# Side-chain replacements in a minibinder against CBR-MIF-4

The target was the Caenorhabditis protein CBR-MIF-4.

Target sequence: MQIVRIQTNIRAADVPEKLEQDVSYGLSVVMEMPSDKFVVIVEPAVRIRIGFEAKETTVAVVQFQTTRPSPRTENDIYAKKLTSILCDQLKLDSSRIFISFDFRDAKSFATQGKTIASLYE

Starting binder sequence: GVERLMARMYRILTRIRAYIDNAPEGQISPETIRRARQAARRYLEAFYDYKDSGGDPDKRREMEDAARELVREFRRLKAAAES

Backbone model:
């Protein structure tokens, strides 16, 4: 089970309507999981600043939460796919995209009124 | 129908992941794992292409072909995991 939160200072009107679907489908392929294992949240028009850059300098920050532990080499694949989608859809350079990978224990994540751990007993 | 195929492939994808994640080290050869993962990715790509096309018959055939390959590779993976 994955939650992907994408924050950007890009205006809502400039974020493509299909972004959530493209992210979900792209990650579904590279993780070999059905897309219903992904919740994608897009937050446009967020105030974001990188150091000394001007406020209007566009950027995207991604929090990728998963209950499946993965080694660095798998995260590189996921990062490459996410970056490619965001570069294409948000018209960003790859240097403007920052991703954190957060592992969540299956006991600490829930859906359908049960922990992920309980769903797979 | 397509709905039944999708439900079957959903279960196979879940089981492939479980075998890969839970098999003892060395139980399943790296080649068998690689083949199953590749077949899973090919199926998912074909499925999403089919959905995005609104039901194009050629895309449906490609998805069904990828599904058959995925079933074959799943059976090999399952046999290795349970040997």
């Amino acid at each position: 089970m994955q939650i992907v939160r994408i924050q950007t200072n890009i205006r809502a009107a400039d974020v493509p309507e299909k972004l959530e679907q493209d992210v979900s489908y792209g990650l579904s392929v590279v993780m070999e999981m059905p897309s219903d294992k992904f919740v994608v949240i897009v937050e446009p028009a967020v105030r974001i600043r990188i150091g000394f850059e001007a406020k209007e300098t566009t950027v995207a920050v991604v929090q990728f939460q998963t209950t499946r532990p993965s080694p660095r080499t798998e995260n590189d694949i996921y990062a490459k796919k996410l970056t490619s989608i965001l570069c294409d859809q948000l018209k960003l350079d790859s240097s403007r995209i920052f991703i954190s990978f957060d592992f969540r224990d299956a006991k600490s994540f829930a859906t359908q009124g049960k922990t992920i751990a309980s769903l797979y007993e | 129908g397509v709905e039944r195929l999708m439900a079957r492939m959903y279960r196979i994808l879940t089981r492939i992941r479980a075998y890969i994640d839970n098999a003892p080290e060395g139980q399943i050869s790296p080649e068998t794992i690689r083949r199953a993962r590749q077949a899973a990715r090919r199926y998912l790509e074909a499925f999403y292409d089919y959905k995005d096309s609104g039901g194009d018959p050629d895309k449906r055939r490609e998805m069904e072909d990828a599904a058959r390959e995925l079933v074959r590779e799943f059976r090999r993976l399952k046999a290795a995991a349970e040997s």

All structures and binding outcomes described here were computed, not measured.

## Y48K and K51Q

With Y48K and K51Q included, the design was predicted to fall far short of the starting binder, which served as the template. On binder helix 2, Y48 had rested against target Y25, S28, V29 and S35 and hydrogen-bonded to both serines, while K51 had only grazed Y25. The new design could not be placed reliably on the target. Losing the tyrosine's interactions was a plausible cause, though the replacements were not separated. Neither was kept.

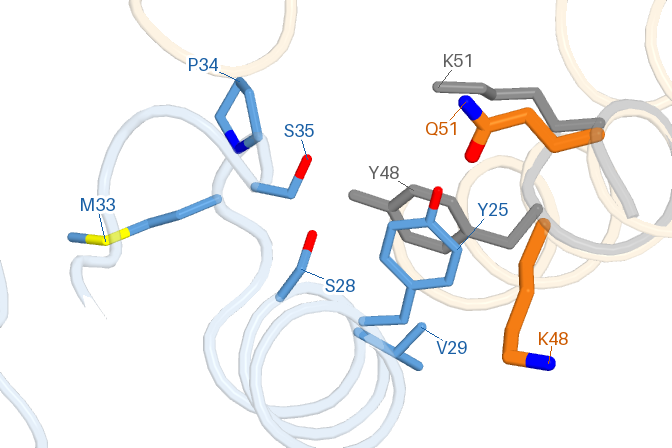
Y48K and K51Q laid onto the template's pose near target Y25, S28, V29 and S35, with old side chains gray, new ones orange and target residues blue. Only one of the repeated predictions is pictured each time, with dashes for its possible hydrogen bonds; a bond that most other predictions lack is treated as absent in the text.

## A7R and Y10G

Predicted affinity after A7R and Y10G turned out about the same, and the template stayed. Binder position 7 made no lasting contact as either alanine or arginine. Binder Y10, also on helix 1, had lain against target P34, D36 and K37 and hydrogen-bonded to K37, whereas glycine hardly reached P34. The tyrosine thus seemed dispensable in this setting, despite its contacts.

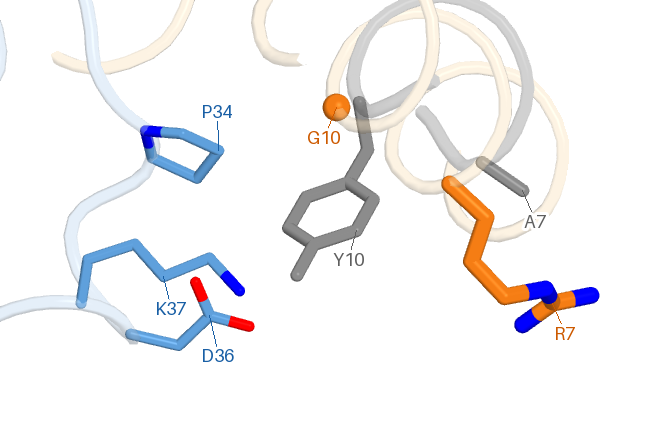
A7R and Y10G with target P34, D36 and K37.

## Y10F and R17F

Bearing Y10F and R17F, the binder was predicted to bind far less strongly, and the pair was dropped. No dependable binding arrangement emerged. Y10F removed the hydroxyl available for bonding to target K37, while R17F removed a helix 1 arginine that had formed a salt bridge with target E32 and leaned on target R68. Since glycine had been tolerated at position 10, suspicion fell mainly on the loss of arginine.

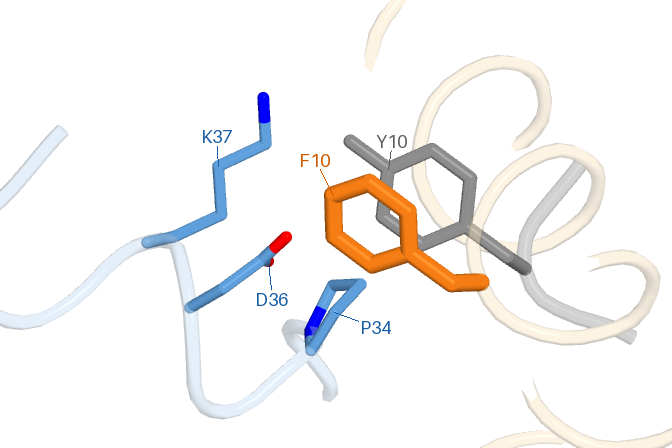
Y10F beside target P34, D36 and K37.

## F47E

When F47E was introduced, the computed verdict was essentially no change. On binder helix 2, F47 had made no consistent contact, and glutamate only brushed target P34 and S35. The binder shifted, however: its R17 gained a salt bridge to target E74 as its R37 lost one, and its Y10 reached target Y120 but gave up the hydrogen bond to K37. Gains and losses may have cancelled. The template was unchanged.

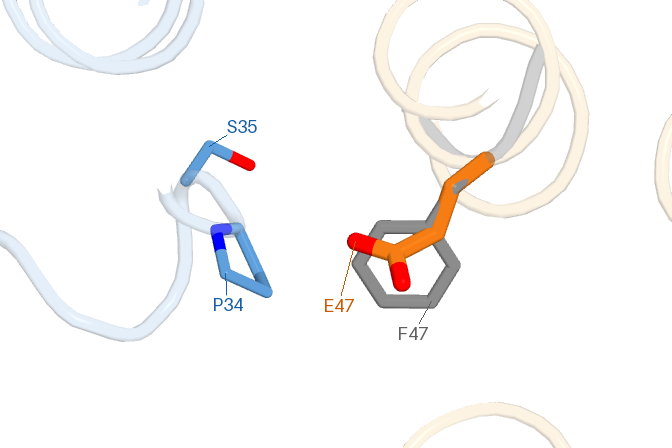
F47E near target P34 and S35, with the old binder laid onto the new pose.

## R17E

With R17E in place, the design was expected to underperform the template by a wide margin. It had no reliable pose and was discarded. Binder R17 had sat close to the like charge of target R68, so an acid might have looked attractive there. But the arginine had also paired with target E32, and reversing its charge probably turned that attraction into repulsion.

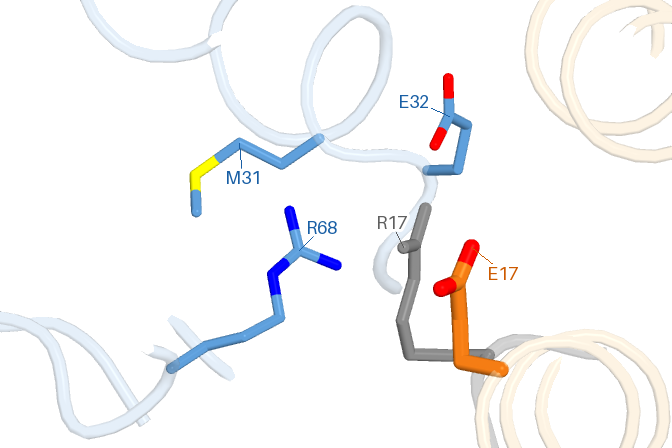
R17E laid onto the template's pose beside target M31, E32 and R68.

## L13A and Y48N

Modelled affinity following L13A and Y48N came out far lower, so the template stood. Binder L13 had touched target P34, and binder Y48 had covered the patch around target Y25 and S35. Shrinking both side chains may have left too little surface to seat the binder, but without a trustworthy structure or separate replacements, neither could be blamed individually.

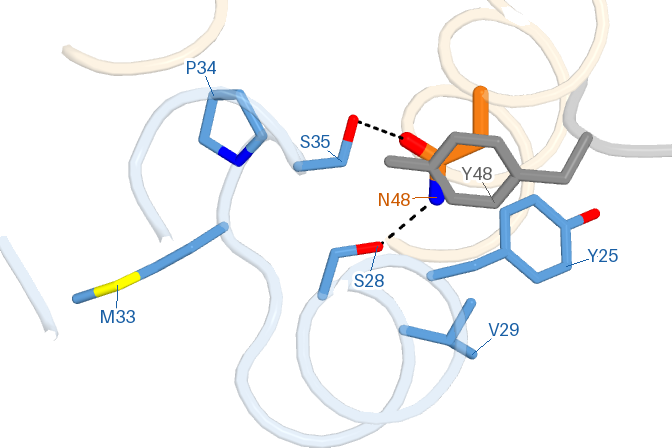
Y48N with target Y25, S28, V29 and S35.

## L13S

Carrying L13S, the binder was predicted to bind more strongly, and it became the template. The leucine on helix 1 had contacted target P34, whereas serine lightly touched target E32. Binder M6 now settled against P34, and binder Y10 reached target M33 while losing its hydrogen bond to K37. A small polar residue may have suited the neighboring glutamate and let helix 1 fit more closely.

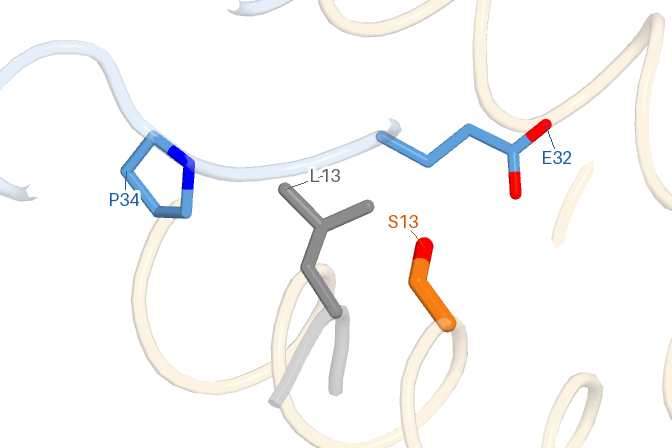
L13S near target E32 and P34.

## R41H and L44I

Once R41H and L44I were introduced, the prediction was severe impairment, and both were rejected. Binder R41 and L44, on helix 2, had each pressed against target V29 and E32, with R41 also forming a salt bridge to E32. The design yielded no convincing complex. Histidine is shorter than arginine and mostly neutral, while isoleucine branches closer to the backbone than leucine, so either could have spoiled the fit.

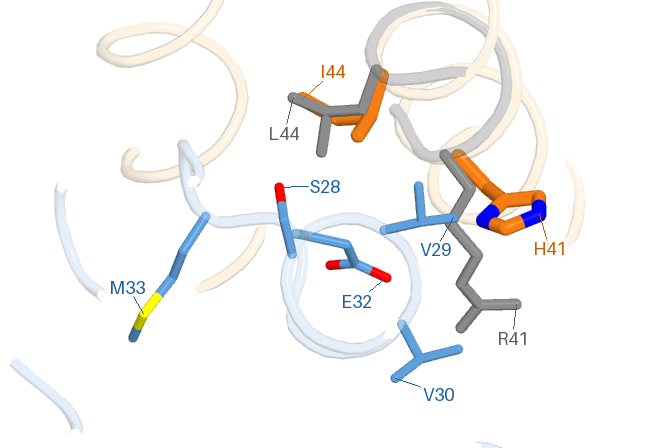
R41H and L44I laid onto the template's pose near target V29, E32 and M33.

## M6Y and D52E

With M6Y and D52E included, the design was predicted to trail the template badly and was set aside. Binder M6 had lain against target P34, and binder D52 had just reached target Q21 and Y25. Both replacements were larger, so crowding was possible, but the binder's position became uncertain and the modest old contacts did not explain so large a loss.

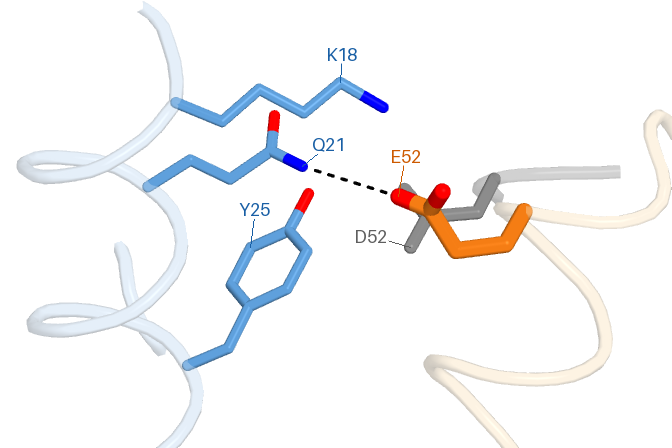
D52E beside target K18, Q21 and Y25.

## L44Y and Y48N

Computed affinity after L44Y and Y48N turned out far higher, and both joined S13 in the template. Binder L44 had contacted target V29 and E32, whereas tyrosine lay along the target loop at E32, M33 and P34. Binder N48 stayed against target Y25 and hydrogen-bonded to its backbone and to S35. Elsewhere, binder S13 bonded to the E32 backbone and binder F47 met P34, although binder R17 lost its salt bridge to E32.

Y48N had fared very poorly alongside L13A, so its surroundings evidently mattered. A ring at position 44 may have made up for the one removed at 48, but the gain belonged to the pair.

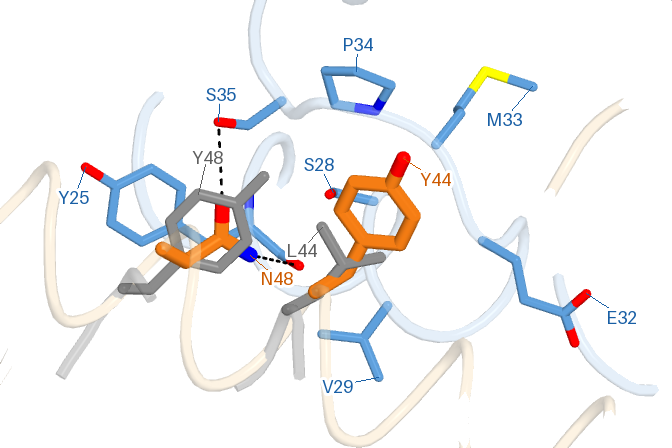
L44Y and Y48N with target Y25, S28, V29 and E32 through S35.

## R41F and Y44F

Bearing R41F and Y44F, the binder was modelled as binding much less strongly, and neither replacement was retained. Binder F41 touched target V29, V30 and E32 but could not reproduce arginine's salt bridge. Binder F44 contacted V29 instead of target P34, and binder S13 exchanged its bond to the E32 backbone for one to the side chain. Added hydrophobic surface seemed a poor substitute for polar groups around this glutamate.

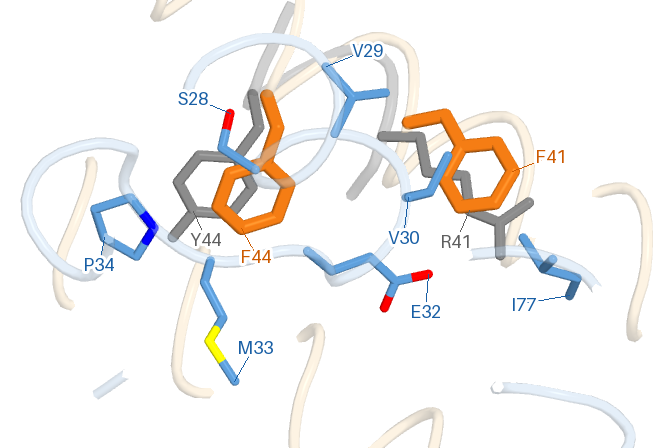
R41F and Y44F near target V29, V30, E32, M33 and P34.

## Y44V and F47N

When Y44V and F47N were introduced, the computed verdict was a large impairment, leaving the template as it was. Both binder rings had rested on target P34. Valine instead contacted target S28, V29, E32 and M33, and asparagine only skimmed the proline. Binder S13 also lost its bond to the E32 backbone. Aromatic rings stack well on proline, and uncovering P34 may have cost more than a new salt bridge between binder K51 and target D36 returned.

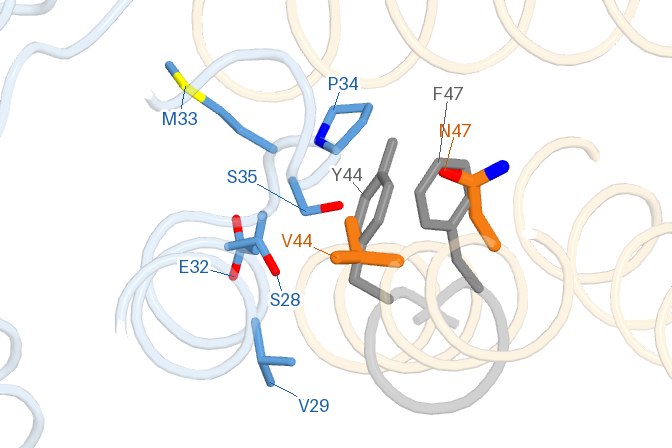
Y44V and F47N with target S28, V29 and E32 through S35.

## F47H and N48T

With F47H and N48T present, the design was predicted to underperform the template and was not adopted. Binder H47 lost phenylalanine's contact with target P34. Binder T48 remained against target Y25 but lacked asparagine's hydrogen bonds to the Y25 backbone and S35, perhaps because its hydroxyl had too short a reach. Either loss could have accounted for the decline.

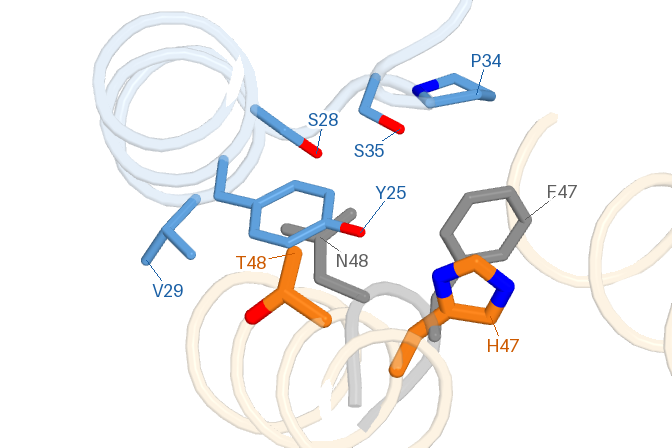
F47H and N48T beside target Y25, S28, P34 and S35.

## Y10I and R41K

Predicted affinity following Y10I and R41K was far lower, and the pair was discarded. Binder Y10 had spanned target M33, P34 and K37, whereas isoleucine reached only P34. Binder K41 kept arginine's partners, including the salt bridge to target E32. Yet binder S13 lost its bond to the E32 backbone, and binder R37 its salt bridge to target E74. Subtle changes in geometry may have spread across the interface, though the contacts did not show which replacement was responsible.

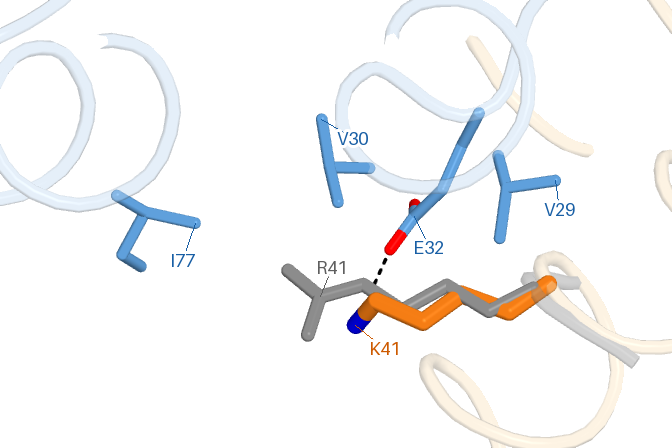
R41K with target V29, V30, E32 and I77.

## F47E and D52L

Carrying F47E and D52L, the binder was expected to bind more strongly, and it became the template. Binder E47 traded phenylalanine's contact with target P34 for a light touch on P34 and S35. Binder L52 gave up aspartate's hydrogen bond to target Q21 and nestled against Q21 and Y25. Nearby, binder D49 gained contact and a hydrogen bond with Y25, while binder N48 bonded to target S28 in place of the Y25 backbone. Better enclosure of Y25 was a plausible explanation. F47E alone had been neutral, but on a different template, so leucine could not take sole credit.

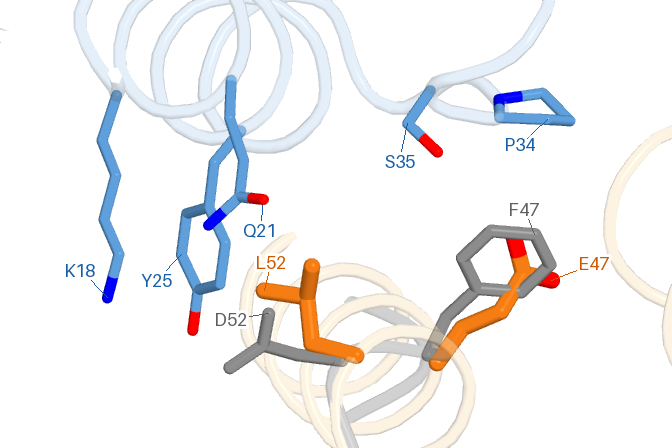
F47E and D52L near target Q21, Y25, P34 and S35.

## N48H

When N48H was introduced, the predicted result was a steep loss of binding, and asparagine was retained. The binder's histidine still touched target Y25 but made no hydrogen bond to target S28 or S35. Binder D49 also lost its hold on Y25, and binder L52 its contact with target Q21. The rigid ring probably could not match the amide's bonding geometry and unsettled its neighbors on helix 2.

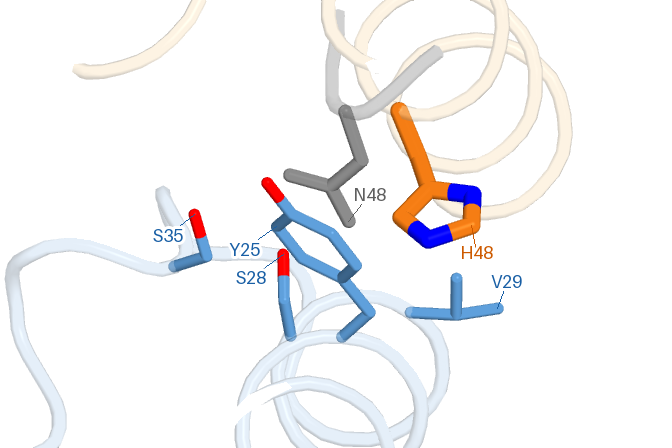
N48H beside target Y25, S28, V29 and S35.

## The resulting binder and the target's preferences

The best design overall carried L13S, L44Y, F47E, Y48N and D52L. It had a confidently modelled interface and was predicted to bind far better than the starting binder.

Final sequence: GVERLMARMYRISTRIRAYIDNAPEGQISPETIRRARQAARRYYEAENDYKLSGGDPDKRREMEDAARELVREFRRLKAAAES

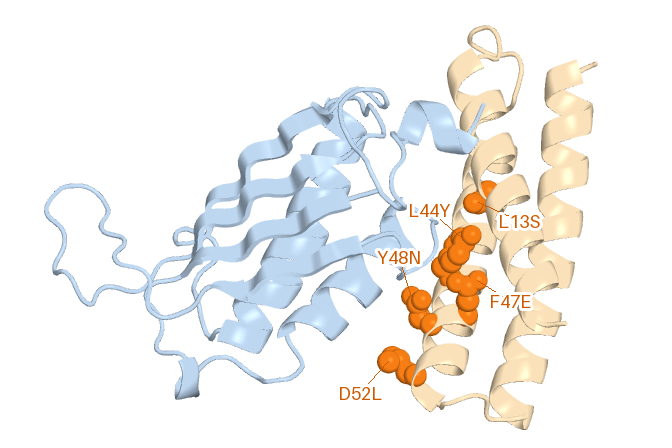
The whole final complex, with the target pale blue, the binder pale orange and side chains that differ from the start as orange spheres.

The predictions favored a binder that surrounded target E32 and E74 with arginines. Binder R37 and R41 paired with E32, while R17 and R37 paired with E74. Serine was preferred to leucine at binder position 13, where it came to bond to the E32 backbone. Binder Y44 covered the target loop from E32 to P34, joined by Y10, whose importance was less clear.

Along the target helix, the predictions favored a side chain at binder position 48 that could hydrogen-bond to target S28 and to S35 in the adjoining loop, with asparagine doing best when accompanied by Y44. Binder D49 and a nonpolar L52 enclosed target Y25, and glutamate was accepted at the binder's peripheral position 47.

The clearest replacements to avoid were R17E and N48H, each strongly disfavored alone. Evidence from paired replacements also argued against exchanging R41, even for lysine, and against phenylalanine or valine in place of Y44. Binder positions 44 and 48 were best chosen together, since the same asparagine appeared in both a large predicted loss and a large predicted gain.